The target is a DUF3231 family protein from Bacillaceae.

Target sequence: MAGEIQIRLTAGEIGQLWAQYLNDSASICVLTFFLEKAEDMEIKPLIEFSLELSKTHIGKITAILTEEKNVIPNGFSIKEDVELNAPRLYSDSFVLNFINQMAKVGLTTYAGSVGTSVRGDIKSYYMDCLTETMELYDKSTELLLKKGLFIRSPSLPNLEKIEFVKKQWFMLDVFGEKRPLIASEVDNLFANLQRNALGVAALTGFSQG

Starting minibinder: MSERVKEKLEQLEKAESPEEILEVLFEFFSESGDPPFKTLFYKVAIHIIATKNLEKAKKKVRQVIETIGFIESLS

This is the structural model for those sequences.
Amino acid sequence: MAGEIQIRLTAGEIGQLWAQYLNDSASICVLTFFLEKAEDMEIKPLIEFSLELSKTHIGKITAILTEEKNVIPNGFSIKEDVELNAPRLYSDSFVLNFINQMAKVGLTTYAGSVGTSVRGDIKSYYMDCLTETMELYDKSTELLLKKGLFIRSPSLPNLEKIEFVKKQWFMLDVFGEKRPLIASEVDNLFANLQRNALGVAALTGFSQG
Amino acid sequence: MSERVKEKLEQLEKAESPEEILEVLFEFFSESGDPPFKTLFYKVAIHIIATKNLEKAKKKVRQVIETIGFIESLS
């Protein structure tokens, strides 16, 4: 007789595995395109590292869902969803900031996944994901700092002077200029992408640069 | 299938440009606050811009909306 009682995945655990599958399969496609077009020899290994993490996640999620006899969602695939013949659309600095922001969001997402996982193997999987994402965030942040591209959070203001915030210049650039975005612009774009049409316009203007 | 998913899929079928597809997708993600989906719009948008094929882009976006709708039904 098998020695263990099978504990079924909760709906929350299945939902998170499906969401991650969709996310990581999309990342595999995007990172594959970025790697094909990358020119900076310091950024290439970071793209490769991130790509390998996503591939590992897909394999592990697939194994979990298969063992549970659950449906594996239709995610993204390289064969269908990568256009290697498309021109280089995104600068290497954009790619670096994209990876950094993806890892930053992942820190909170995976910590939340650990906190909602009840089955030990699922909790252990998400603890590993969190550790890997901390490493990716650290590596990408170090590279941003080395390249002078990282924008630190504002310190407490000196009461003897007022710091002017130039957050509105992004709005002016969306319609008229084609240049690589700085880290603060990427951070603002990322924060707004899910909420407004400005994120769409910025992606369109950015891709033309 | 929830009503919001049905509405967005209908809007998607009417889209005639990549920009219109992105608007449908942006509105769909704006209605969700779930952390796993915060970066997904960006990844899908990068794909749509690169693919330059309207029907291929619609097929992928339809799949994304349907998958998220199913995930939401699990809760």

The structures and binding effects here are computed rather than measured, and they may be mistaken.

We begin with F26Y+K38L, which is thought to leave the binder about as able to bind as the starting design, our reference. Binder F26 rests against target L193 and N196, and K38 against target V105. Neither replacement keeps a steady contact, which suggests that these interactions are dispensable.

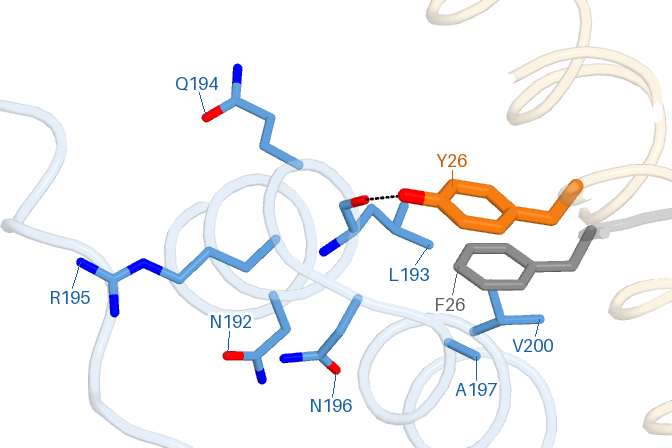
F26Y near target L193 and N196, with the old side chain in gray, the new one in orange and target residues in blue. The close-ups each come from a single predicted structure, whose polar contacts are dashed; the text goes by what most predictions agree on, which may be fewer bonds.

In round two, K60F+L74Y performs far worse than the reference in the prediction. Binder K60 forms a salt bridge with target D81 and a hydrogen bond to the G75 backbone. Phenylalanine still lies against target F76 and D81 but can make neither bond. Meanwhile, binder position 74 trades target I14 for W18, and the binder shifts. Losing the polar anchor is a plausible cause, though neither mutation is tested alone.

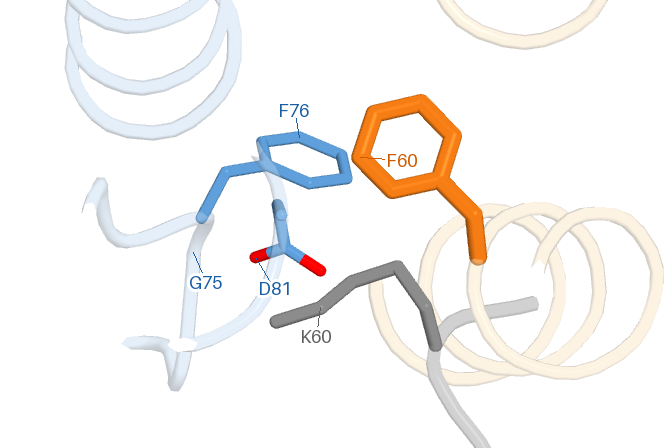
K60F with target G75, F76 and D81.

With F26L+K43N, predicted affinity is compromised. Binder K43 hydrogen-bonds to target N23 and S27 while its long chain reaches V30, F98 and M102. The shorter asparagine keeps the N23 bond but loses that hydrophobic reach, which may explain the drop. Leucine at binder position 26 finds no steady partner.

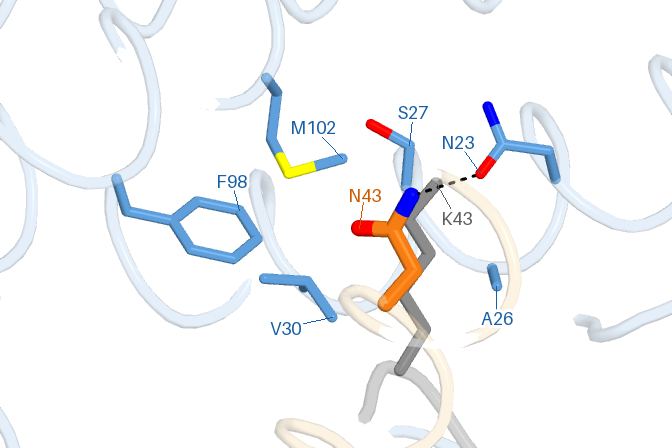
K43N with target N23, S27, V30, F98 and M102.

When S30N+L40A is applied, binding should weaken sharply. Binder S30 only grazes target N196, so asparagine there has little to lose. Binder L40, however, sits against target L22 and N23, and alanine merely brushes N23. The missing hydrophobic bulk is the likelier culprit.

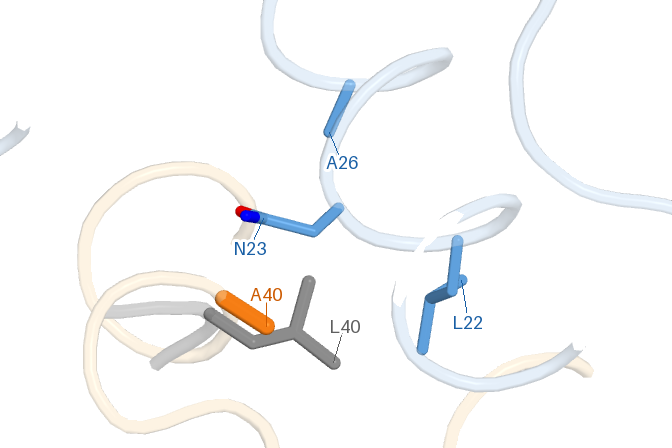
L40A with target L22, N23 and A26.

For F41Y+I49V, computed affinity stays level. Binder position 41 loses its contact with target L193, while position 49 goes from skimming target L89 and Y90 to resting on F206. We keep the starting design.

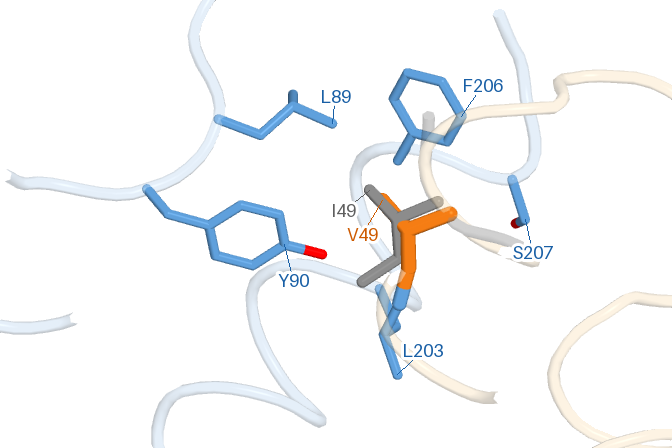
I49V with target L89, Y90 and F206.

Y42F+K43A presumably makes the binder inferior to the reference. Without its hydroxyl, the ring at binder position 42 still meets target F94 and F98, and swaps L193 for F190. Alanine at 43 loses the lysine's hydrogen bonds and touches only target A26. Again, shortening this side chain may be the cost.

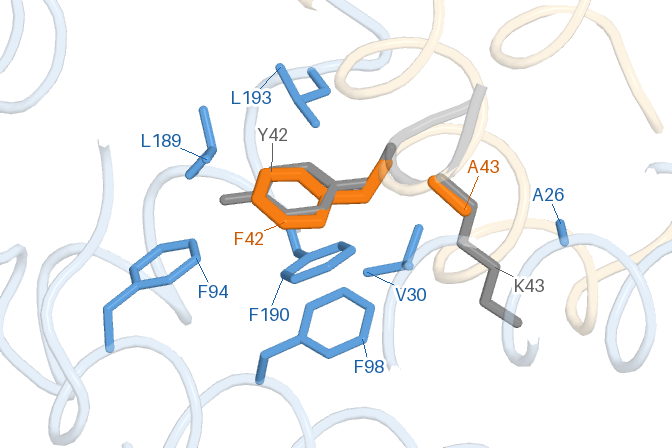
Y42F+K43A with target A26, V30, F94 and F98.

In round seven, A45Y+I46V is thought to leave binding much as it was. The new tyrosine hardly reaches target Y90. Valine at binder position 46 keeps the isoleucine's target partners, V30, F34, Y90 and F98, and adds a backbone hydrogen bond to Y90. Either branched hydrophobic residue seems to suit this patch.

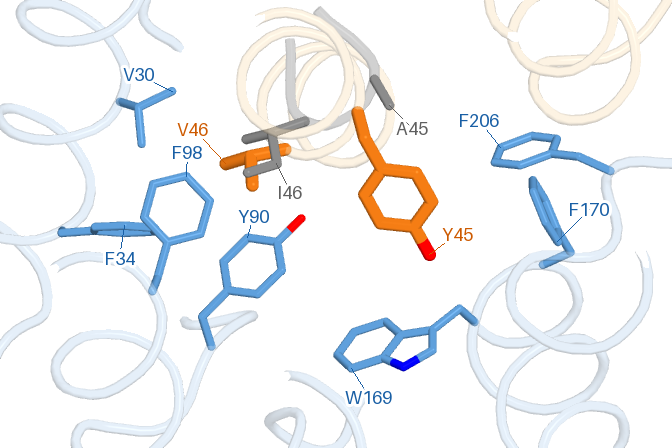
A45Y+I46V with target V30, F34, Y90 and F98.

Against the target, P36Q+F70I is predicted to outperform the reference. Binder P36 lies on target A19 and bonds through its backbone to N23, whereas glutamine lies on T109. Isoleucine at binder position 70 stays on target W18. As the binder shifts, its K43 gains a hydrogen bond to the target N23 backbone, and its L74 reaches target A11. Both contacts also appear in variants that do not improve, so the cause is unclear. This becomes our reference.

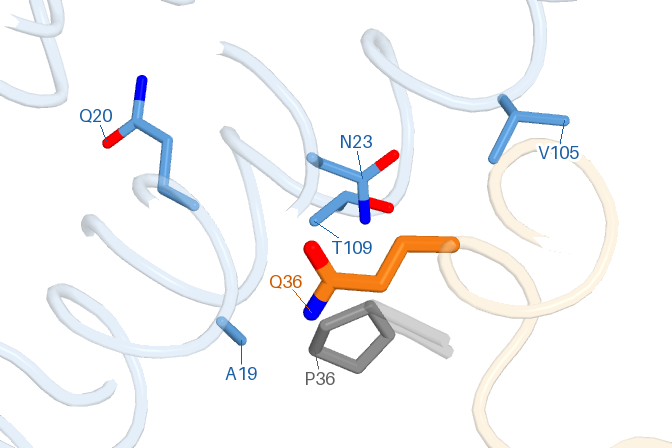
P36Q with target A19, N23 and T109.

With Y42R+K52N, predicted affinity improves. In the current reference, binder Y42 leans on target L203, while arginine only grazes F98. Binder position 52, in a loop, has no steady contact before or after. Binder H47 settles against target F76 and T39 leaves target V105, but these contacts hardly explain the gain. We carry both mutations forward.

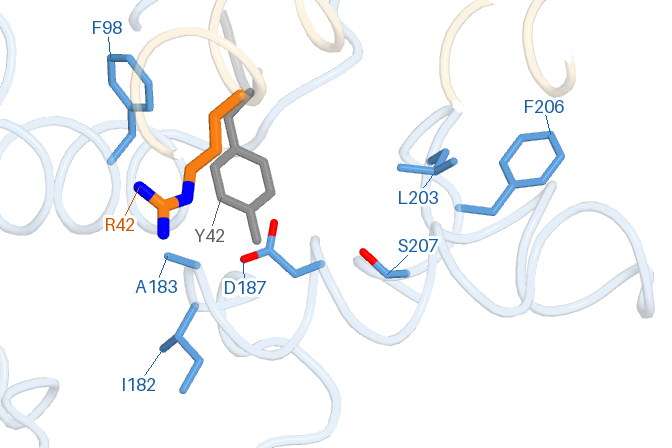
Y42R with target F98 and L203.

When K43N+T67Y is applied, binding should remain about the same. Asparagine at binder position 43 gives up target N23, F98 and M102, but bonds to S27 and touches A26 and V30. Tyrosine at binder position 67 keeps the threonine's contacts with target W18 and L22, adding P73 and a hydrogen bond to the W18 backbone. Those additions may offset the shorter side chain at 43. The reference stays.

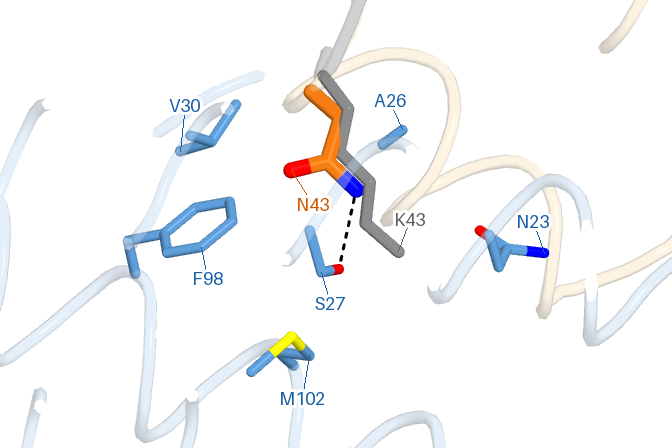
K43N with target N23, S27, V30 and F98.

For F26R+T39L, computed affinity holds level. Binder position 26 has no steady partner with either residue. Leucine at 39 keeps the threonine's contact with target M102 and adds V105, so a larger hydrophobic residue appears to fit without an evident benefit.

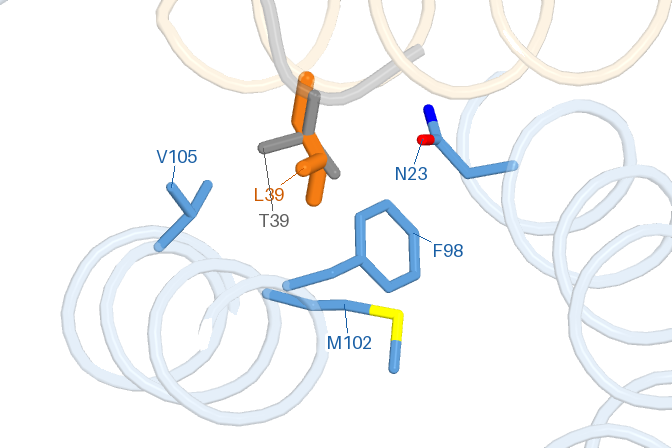
T39L with target M102 and V105.

In round twelve, K43M+H47L presumably makes the binder superior to the reference. Methionine gives up the lysine's hydrogen bonds but keeps its long reach, lying along target N23, A26, S27, V30 and F98. Leucine loses the histidine's bond to the target D81 backbone, keeps F76, and gains C29 and V30. Binder L40 also reaches target F76, while K56 loses its salt bridge to target E83. This largely nonpolar surface may prefer hydrophobic packing to polar groups, which are costly to strip of water. The credit belongs to the pair, and it becomes the reference.

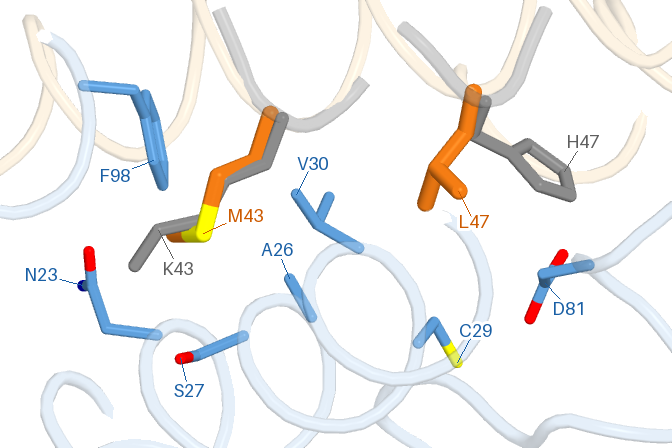
K43M+H47L with target N23, C29, V30, D81 and F98.

F26D+I49L is thought to leave the binder just as able to bind. Binder F26 now rests on target F170, M171 and V174, and aspartate loses those contacts at no apparent cost. Leucine at 49, like isoleucine, only skims target L89 and Y90.

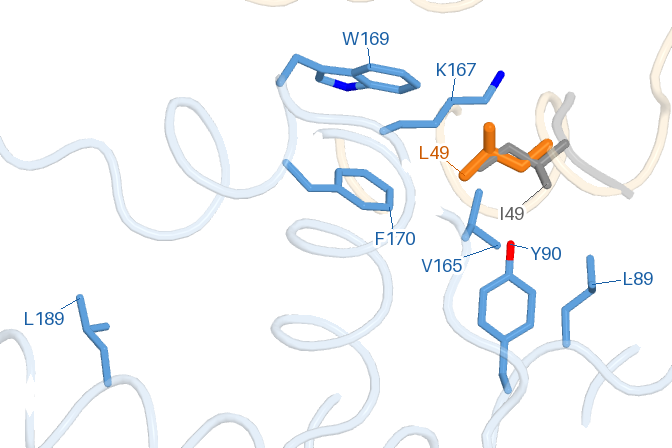
I49L with target L89 and Y90.

E19N+F41Y performs on par with the reference in the prediction. Binder position 19 makes no steady contact either way. The ring at 41 moves from target V174 to P180 and hydrogen-bonds to the L181 backbone. An added hydrogen bond need not mean a better design.

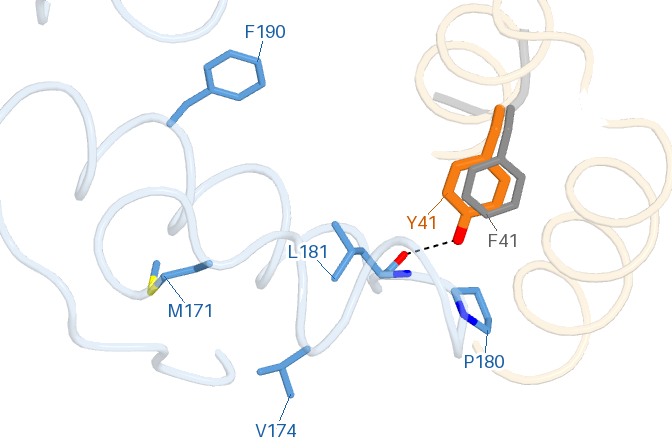
F41Y with target V174, P180 and L181.

With F26G+P35A, predicted affinity is unaltered. Glycine removes the binder's ring from target F170, M171 and V174 altogether, further evidence that this packing matters little. Alanine at 35 brushes target V105, as proline does.

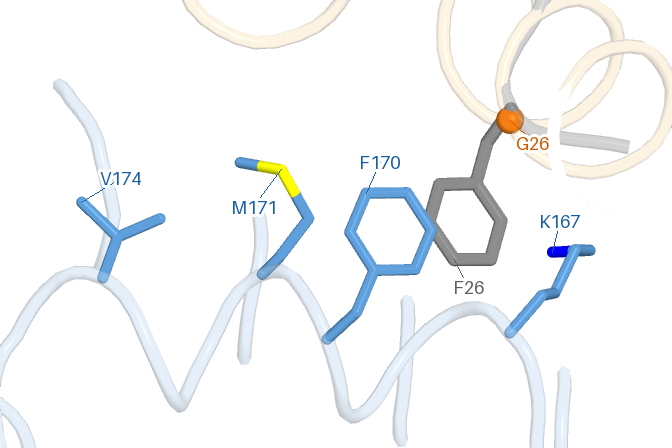
F26G with target F170, M171 and V174.

When E19R+E23R is applied, binding should persist essentially unchanged. Neither binder glutamate has a steady partner. Arginine at 19 just reaches target D187 and F190, and arginine at 23 holds no lasting contact, so these charge reversals probably lie too far out to matter.

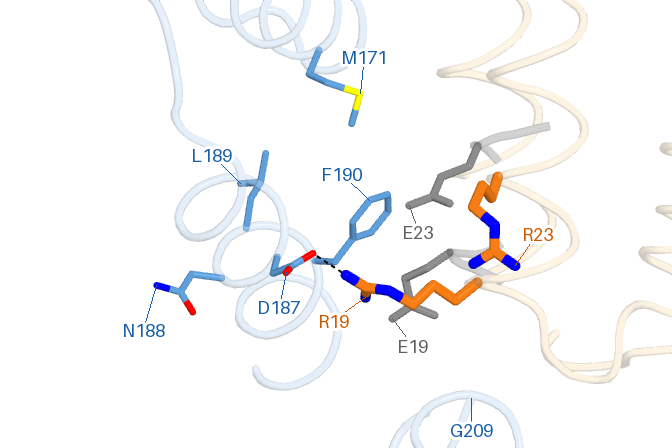
E19R+E23R with target D187 and F190.

The best design is therefore the one from round twelve, carrying P36Q+Y42R+K43M+H47L+K52N+F70I. It is predicted to bind far better than the start, and its interface is modelled with confidence.

Final sequence: MSERVKEKLEQLEKAESPEEILEVLFEFFSESGDPQFKTLFRMVAILIIATNNLEKAKKKVRQVIETIGIIESLS

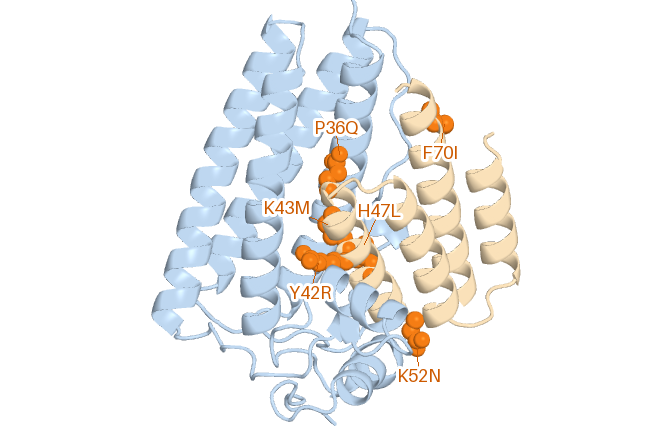
The final complex, with the target in pale blue, the binder in pale orange and side chains that differ from the start as orange spheres.

So what does this target want? The predictions favor a hydrophobic face on the binder's third helix: leucine at 40 against target L22 and F76, isoleucine or valine at 46 against F34, Y90 and F98, and a long methionine at 43 paired with leucine at 47 around target V30. On the fourth helix, they favor lysine at 60, which bonds to the target G75 backbone and pairs with E80 and D81. Binder T67, I68, I70, I71 and L74 cover the target stretch from A11 to L22, including W18.

Binder Q36, on target T109, and R42, which ends up bonded to the target V174 backbone, belong to favored pairs, though their own contributions are unknown. Binder positions 19, 23, 26, 41 and 49 appear tolerant. With the caveat that every mutation comes with a partner, the predictions argue against shrinking binder L40, shortening position 43 without compensating contacts, or putting aromatic rings at 60 and 74 together.